# Reading the interface between a minibinder and a response regulator

The target is a response regulator receiver protein from Pseudomonadota, possibly one domain of it: MATEQWVAIVDDDEAFRKSLERVFRSAGFHVESFGGAESFLAGYIPKDEACIILDLRMPFVGGLELHERMKARGIDLPVIIYTGNADVPVTVRAMQAGTFAVLEKPLSNELLIEQVRLAIASTRGRRARRGQIAVARARLALLTERERETALHLVDGLSAREVADRLGISPRTVEAHRMNLFRKLEIKSGAELSRLFVLAELGDV

The starting binder has 74 residues: MSEIDREFEKILREYEEFREAFEKRMGIFGKRFLVTDNPDPRRYALLQMRNLFRLAELVSRKFIERLERLEEKL

Predicted structure:
Amino acid sequence: MATEQWVAIVDDDEAFRKSLERVFRSAGFHVESFGGAESFLAGYIPKDEACIILDLRMPFVGGLELHERMKARGIDLPVIIYTGNADVPVTVRAMQAGTFAVLEKPLSNELLIEQVRLAIASTRGRRARRGQIAVARARLALLTERERETALHLVDGLSAREVADRLGISPRTVEAHRMNLFRKLEIKSGAELSRLFVLAELGDV
Amino acid sequence: MSEIDREFEKILREYEEFREAFEKRMGIFGKRFLVTDNPDPRRYALLQMRNLFRLAELVSRKFIERLERLEEKL
């Protein structure tokens, strides 16, 4: 059975919002719409396969600020900004915030639906990916504080001597920590250590 | 300093901000691709990289328009 696909629409223009609802419902999506950021934050119910379309200019809380608030509350939706007022600073801020797409009005319904389908597709495997992140973080949590300090400097590319100097311990002690953390993590190389840290750090984006 | 000079310096500053944001995000997606052999995370990373380039296309178009307007003022 196909998973239900949802679109959340946040735009203060009621007529435009209703127009988009009709477009997406005709295309087979379930739709929730909100007149502003506050009503979205108060009323949104999480869905597994969903994305959100935000207008950039809304009273009180703009679309980029809403995106930041969503992240802070753990609302993990791909964000599409659909606006008539894209410029360089706004697009750079969207890029920094991890926005899925910035689309300029007007866009054909076909192209908009395509972008929404791509955004929803980007969420696939999210549960498995979160599991992989959780496992990576749990493995790193097995390290003692000294082993973690050693690991962080090794990941930064420091030699054992450089790590020893930075931590105020002998190179022999650094190597002991390296052997212990490699054994605990069941890894054989600094490259594997680096990949584990990257997975644990970058999995939420 | 002339109005043209001020707009030109603003373009340069905005380009630097764009370059930094783009390089940072691209680096994250590249690392995400390389950290695993699992095809699902790799597809996600490629999609994100493609989307980042589409944002760069938007930025480039805006810079081109502004440079053309500066040319008209000369």

Two binder helices cover the site. Helix 1 runs across the target's Val88, Val92 and Met95 and reaches its C-terminal region, around Val198, Leu199 and Leu202. Helix 2 lies against the target's Thr91, Met95 and the stretch from Phe100 to Glu104.

Every structure and effect described here comes from computational prediction, not from measurement. Each variant is made from the best design so far, called the template, and is compared with it.

## Helix 2 and the far end of helix 1

The binder's Arg50 only grazes the target's Leu118, so what should we expect from Arg50Tyr? Computed binding goes down sharply, and the variant cannot be placed on the target with confidence. So faint a contact does not explain the loss. The arginine may matter for its charge or for the binder's own structure.

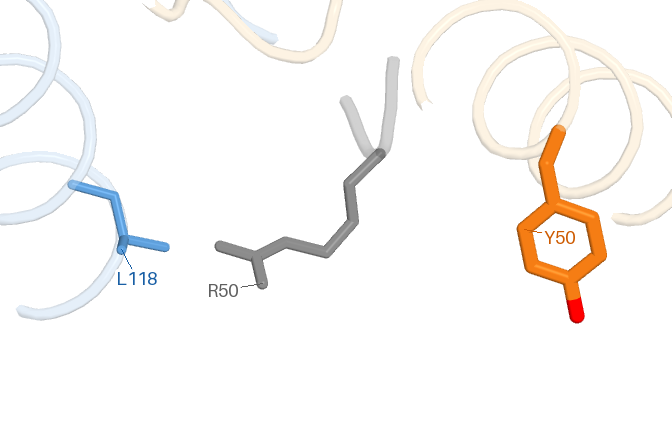
Arg50Tyr is laid onto the template's pose beside the target's Leu118, with the old side chain in gray, the new one in orange and the target in blue. In every panel, a dashed line is a polar contact in that particular model; some don't hold up in repeat predictions, and the text doesn't count them.

Farther along helix 2, Phe63 rests on the target's Val88. What happens with Phe63Val, which is smaller but still hydrophobic? There is a large drop in computed binding, and no reliable arrangement of the complex emerges. Valine may be too short to reach the surface that the ring covers, and it is also less comfortable in a helix.

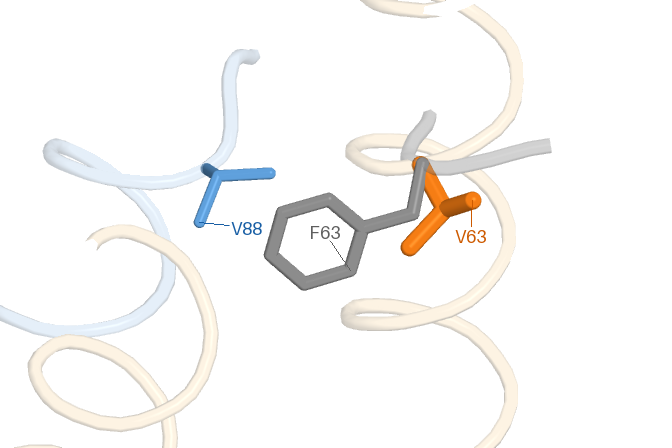
Phe63Val is laid onto the template's pose next to the target's Val88.

The binder's Tyr44 touches the target's Ser122, while its Asn51 lies against the target's Phe100 and hydrogen bonds to that residue's backbone. How does Tyr44Glu + Asn51Val fare? Computed binding goes far down, leaving the binder's position uncertain. A valine side chain cannot make that hydrogen bond, which is a plausible cause, but the new charge at position 44 could matter as much.

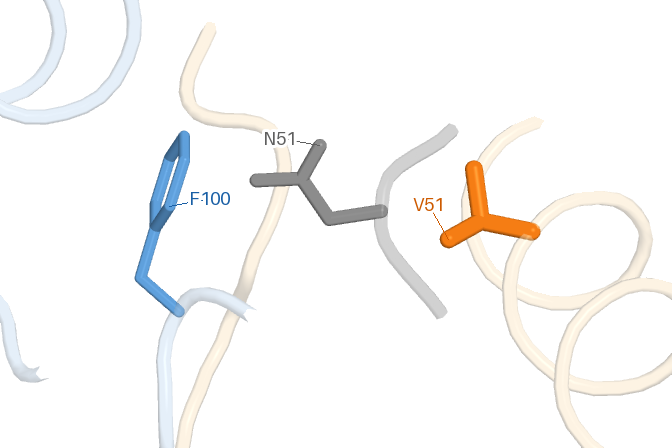
Asn51Val is laid onto the template's pose by the target's Phe100.

On helix 1, Arg32 hydrogen bonds to the backbone of the target's last residue, Val205. What comes of trading that bond for a ring in Arg32Phe? Computed binding goes up, and this variant becomes the template. Phe32 settles against the target's Arg129, Leu199 and Leu202, and the binder's Phe29 also meets Arg129, although helix 2 gives up some contacts. The leucines suit a nonpolar neighbor, but the benefit may also come from removing a positive charge near Arg129.

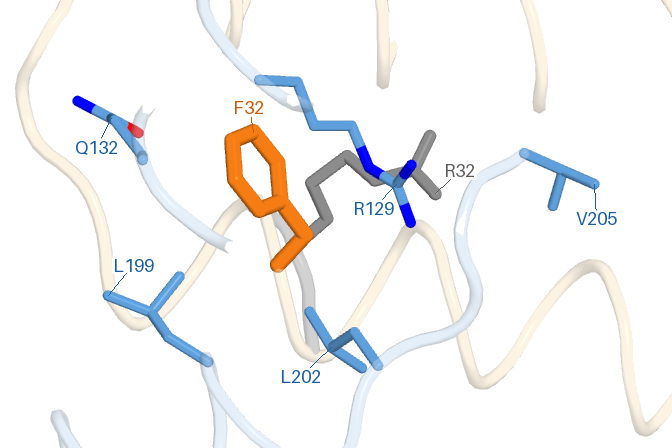
Arg32Phe is shown with the target's Arg129, Gln132, Leu199, Leu202 and Val205.

In this template, the binder's Leu58 leans on the target's Glu104. Does moving a branch point, as Leu58Ile does, make a difference? It does: computed binding goes up, and Ile58 joins Phe32 in the template. The isoleucine keeps Glu104 and reaches the target's Val102, a contact that position 58 lost when Phe32 arrived. Its shape probably fits this strand of the target better.

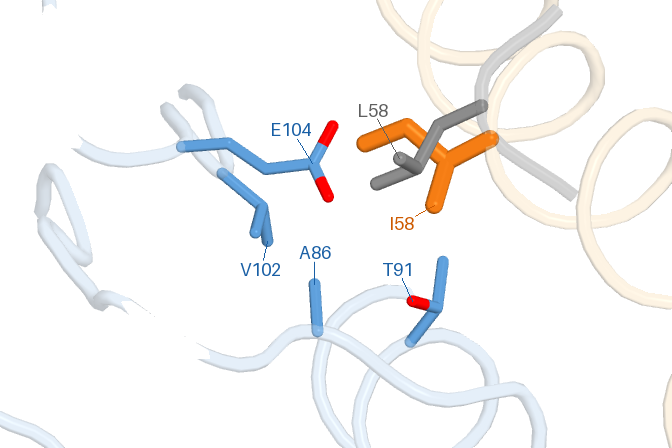
Leu58Ile is shown among the target's Ala86, Thr91, Val102 and Glu104.

## Along the target's C-terminus

The binder's Glu14 lies on the target's Val88 and Pro89, and its Ile28 on the target's Val205. Where does Glu14Thr + Ile28Trp take us? Down goes computed binding. Thr14 keeps only Val88, Trp28 lies on the target's Leu202 and Gly203, and the binder's Ile58 loses Val102. Either the shorter threonine or the bulky tryptophan could be unsettling the fit, and this pair cannot tell us which.

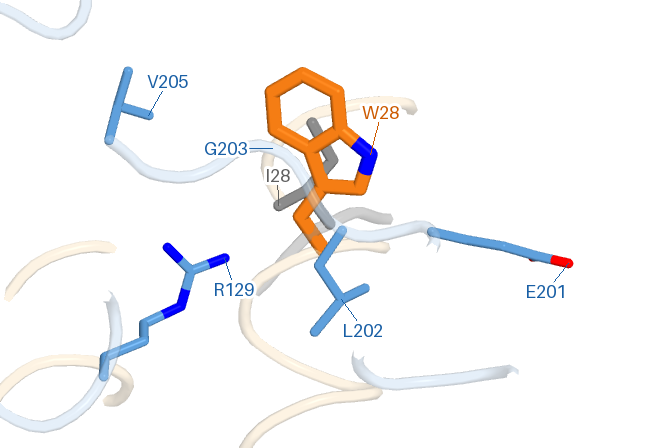
Ile28Trp is shown near the target's Glu201, Leu202, Gly203 and Val205.

What if Ile28, with its contact to the target's Val205, is replaced alone in Ile28Tyr? This also sends computed binding down. Tyr28 touches the target's Leu202 and Val205 and hydrogen bonds to the backbone of Gly203. Other contacts appear too, but the binder's Phe29 loses Arg129 and its Phe32 loses Leu199. A large ring here may make its own contacts at the expense of the fit nearby.

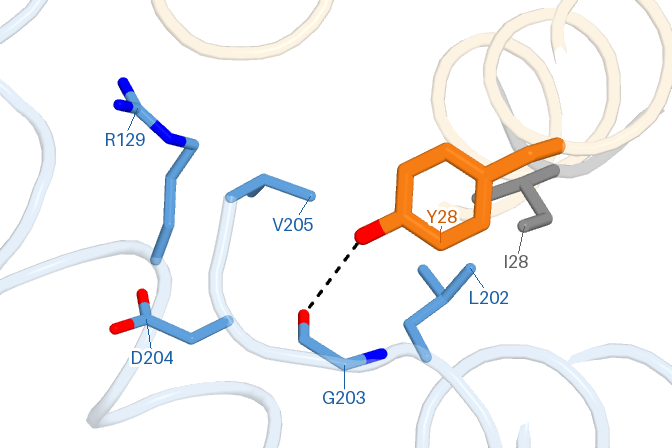
Ile28Tyr appears with the target's Arg129 and the stretch from Leu202 to Val205.

The binder's Val35 sits among the target's Arg195, Val198 and Leu199. With both a positive charge and hydrocarbon nearby, what does Val35Asp do? Computed binding goes down steeply. Asp35 forms a salt bridge with Arg195 but leaves Val198 and Leu199. The ion pair probably cannot repay the lost packing and the cost of bringing a carboxylate close to a greasy surface.

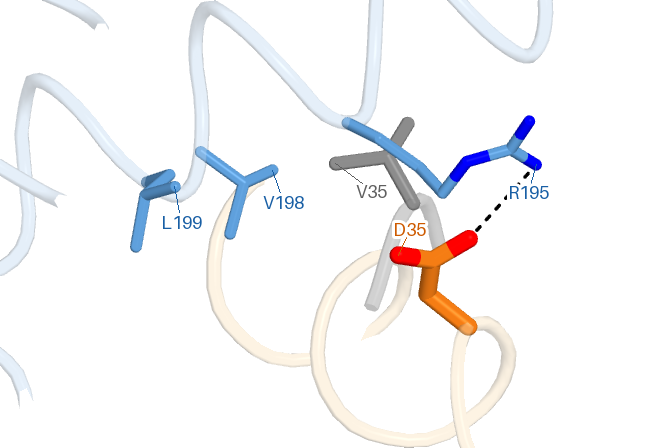
Val35Asp faces the target's Arg195, Val198 and Leu199.

## Around the target's Val88 and Met95

On helix 2, Leu47 contacts the target's Phe100, while Lys62 just brushes the target's Ala86, Val88 and Glu104. What follows from Leu47Gly + Lys62Ile? Computed binding stays about level, so the template is kept. Gly47 has no lasting contact, and Ile62 rests on the target's Asp87 and Val88. A loss and a gain may cancel, or neither replacement may matter much.

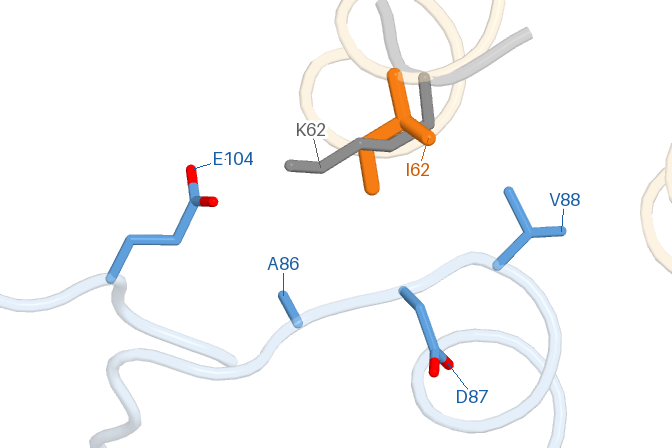
Lys62Ile is shown beside the target's Ala86, Asp87, Val88 and Glu104.

The binder's Ala21 touches the target's Gln96, and its Leu55 lies on the target's Thr91, Met95 and Val102. What happens when both grow, in Ala21Val + Leu55Phe? Computed binding goes up, and both replacements enter the template. Val21 spans the target's Val92, Met95 and Gln96. Phe55 keeps the leucine's partners and adds Ala94, Thr99, Phe100 and Ala101. Fuller packing around Met95 is the likely reason, though neither replacement can claim the gain alone.

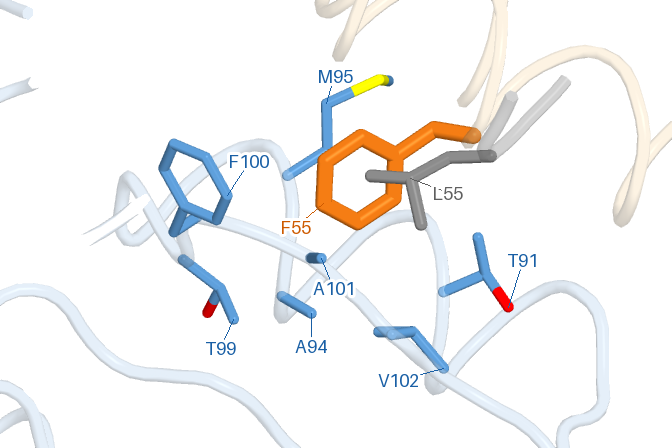
Leu55Phe is shown with the target's Thr91, Ala94, Met95 and Thr99 through Val102.

Val21 now covers the target's Val92, Met95 and Gln96, so what does a further increase in size, Val21Trp, bring? It brings computed binding down a long way. Trp21 touches only Gln96, and the binder's Phe22 and Arg25 both lose their hold on Met95. The indole seems too large for the space and may lever this part of helix 1 away.

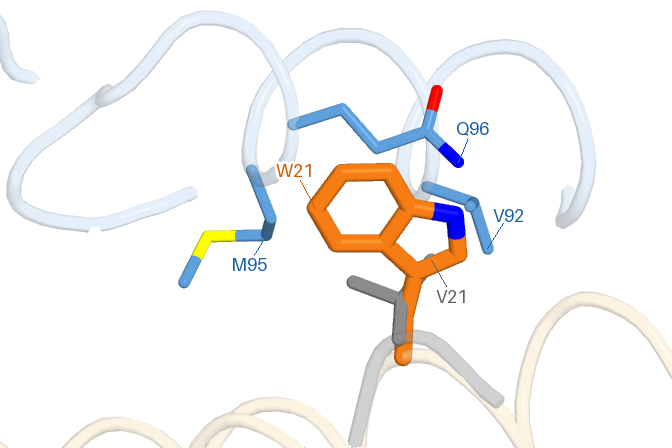
Val21Trp appears with the target's Val92, Met95 and Gln96.

The binder's Phe55 lies between the target's Met95 helix and its Thr99 to Val102 segment, where backbone groups are within reach. How does Phe55Arg compare? Computed binding goes down. Arg55 keeps part of the packing and hydrogen bonds to Thr99 and to the backbones of Thr99 and Phe100. Those bonds probably fail to cover the cost of stripping water from a charge in a largely nonpolar hollow.

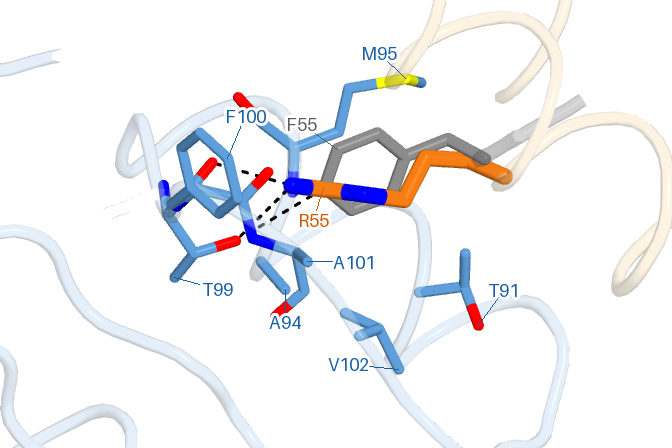
Phe55Arg is shown among target residues including Met95, Thr99, Phe100 and Val102.

And if the ring in that same hollow gives way to a flexible, uncharged chain, in Phe55Met? Computed binding hardly moves, and the template keeps Phe55. Met55 touches just the target's Thr91, Met95 and Val102, as leucine does in the starting design. Nonpolar character therefore seems more important here than the ring's wider reach.

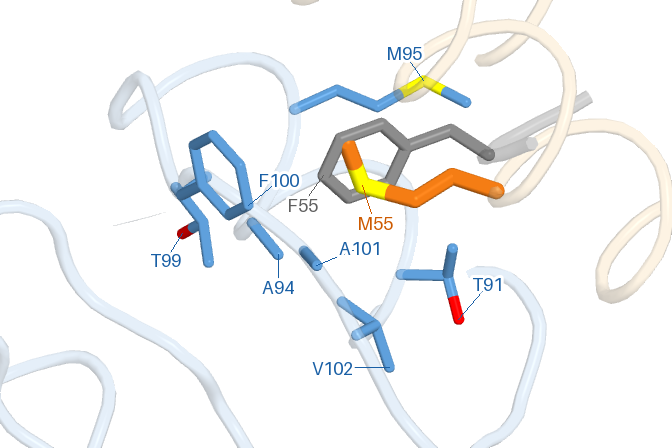
Phe55Met is shown with target residues including Thr91, Met95 and Val102.

The binder's Arg25 touches the target's Met95 and Val205 and hydrogen bonds to the backbone of each. What is the effect of Arg25Val? Computed binding is essentially unchanged, and Arg25 stays in the template. Val25 retains only the packing against Val205. The bonds may be worth little in competition with water, or new contacts may compensate, such as a hydrogen bond from the binder's Thr36 to the target's Gln132.

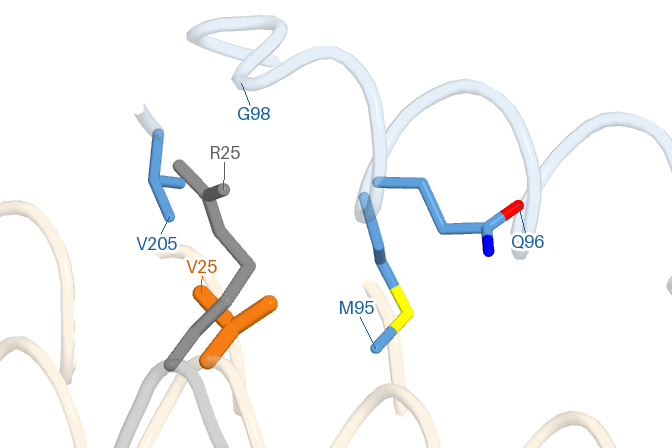
Arg25Val appears with the target's Met95, Gln96, Gly98 and Val205.

## Across both binder helices

The binder's Phe32 now contacts the target's Arg129, Val198, Leu199 and Leu202, while its Phe55 fills the hollow beside Met95. What happens without either ring, in Phe32Ser + Phe55Met? Computed binding holds roughly steady, and the template stands. Ser32 hydrogen bonds to Arg129, and Met55 again meets Thr91, Met95 and Val102. Since a small polar residue can serve at position 32, the earlier gain there may owe as much to losing arginine as to adding a ring.

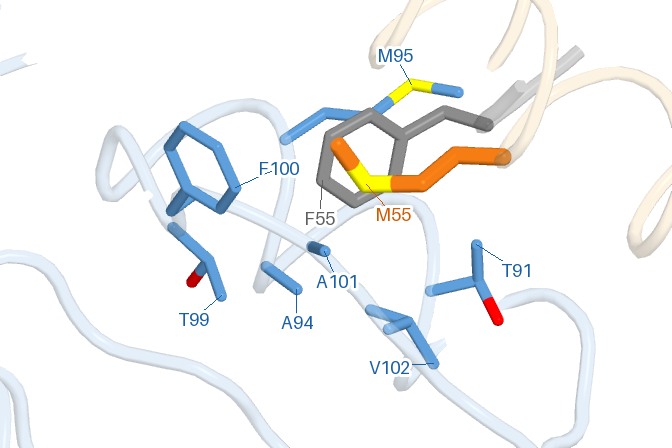
Phe55Met, from the paired variant, is shown near the target's Thr91, Ala94, Met95 and Val102.

The binder's Phe18 covers the target's Val92 and Met95, and its Phe32 sits between Arg129 and the target's C-terminal helix. What do leucines do in their place, in Phe18Leu + Phe32Leu? They take computed binding down. Leu18 keeps the same partners, while Leu32 keeps only Arg129 and Leu202. The tolerance of serine at position 32 casts suspicion on the smaller side chain at 18, but no variant tests it alone.

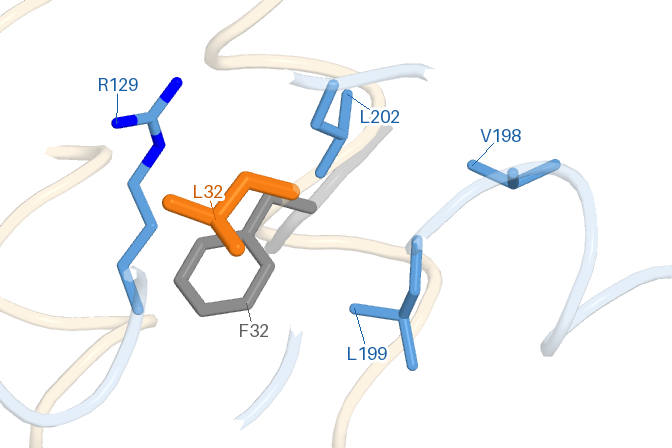
Phe32Leu is shown with the target's Arg129, Val198, Leu199 and Leu202.

The binder's Glu17 and Arg50 make only glancing contact, with the target's Val92 and Leu118 respectively. What does removing both charges in Glu17Val + Arg50Met do? Computed binding goes down. Val17 still only skims Val92, Met50 finds no stable partner, and the binder's Val21 slips off Val92. These contacts explain little. Both variants lacking Arg50 do worse, which suggests a role for it, although valine could also be weakening helix 1.

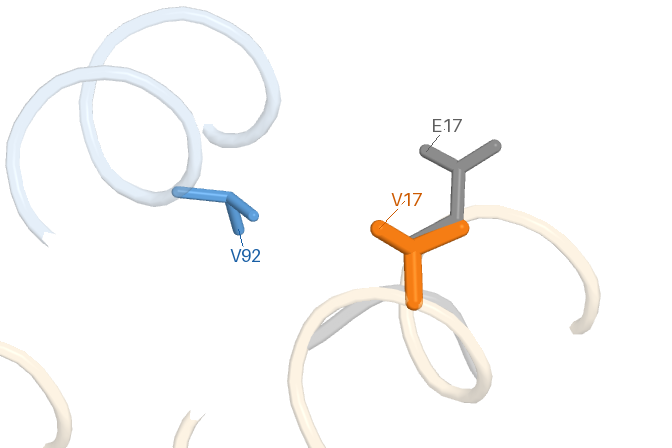
Glu17Val appears next to the target's Val92.

Suppose the binder's Val21, lying on the target's Val92, Met95 and Gln96, becomes small and polar: how does Val21Ser fare? There is no clear change in computed binding, and the template keeps valine. Ser21 touches Gln96 and hydrogen bonds to it, while the binder's Glu17 settles onto Val92. This position apparently accepts small side chains of either polarity.

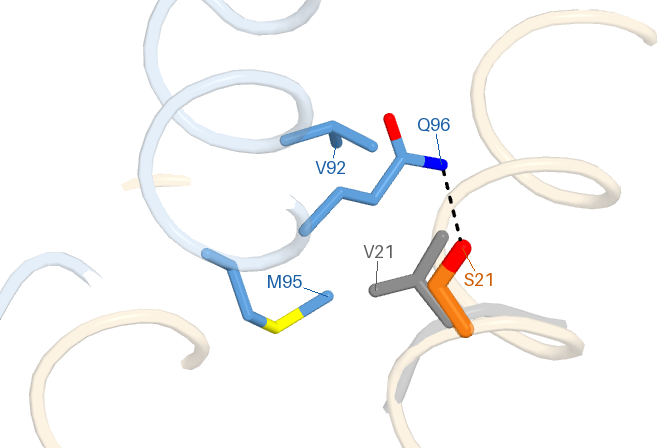
Val21Ser is shown with the target's Val92, Met95 and Gln96.

## The interface as a whole

The best design carries Ala21Val + Arg32Phe + Leu55Phe + Leu58Ile, and its computed binding is far above that of the start: MSEIDREFEKILREYEEFREVFEKRMGIFGKFFLVTDNPDPRRYALLQMRNLFRFAEIVSRKFIERLERLEEKL

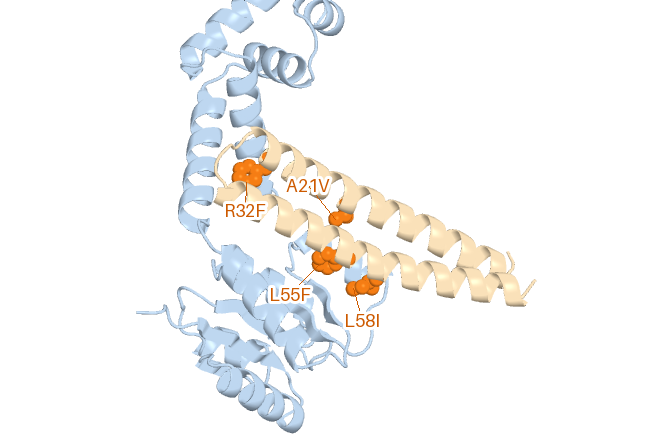
The final complex shows the target in pale blue and the binder in pale orange, with side chains that differ from the start as orange spheres.

So what does this target want from a binder? The predictions favor nonpolar packing around its Met95, supplied by the binder's Phe18, Val21, Phe22, Leu52 and Phe55. Position 55 does about equally well with phenylalanine or methionine, and position 21 with valine or serine. Along helix 2, they favor isoleucine over leucine at 58 and phenylalanine over valine at 63. The binder's Asn51 bonds to the target's Phe100 backbone, and its Arg61 and Lys62 pair with the target's Glu104, though none of these is tested alone.

At the target's C-terminal end, the predictions favor compact hydrophobic residues at binder positions 28 and 35, and an uncharged one such as phenylalanine at 32. They also favor keeping Arg50, despite its slight contact. They argue against tryptophan at 21, large rings at 28, aspartate at 35 and arginine at 55, even where the replacement adds a hydrogen bond or a salt bridge.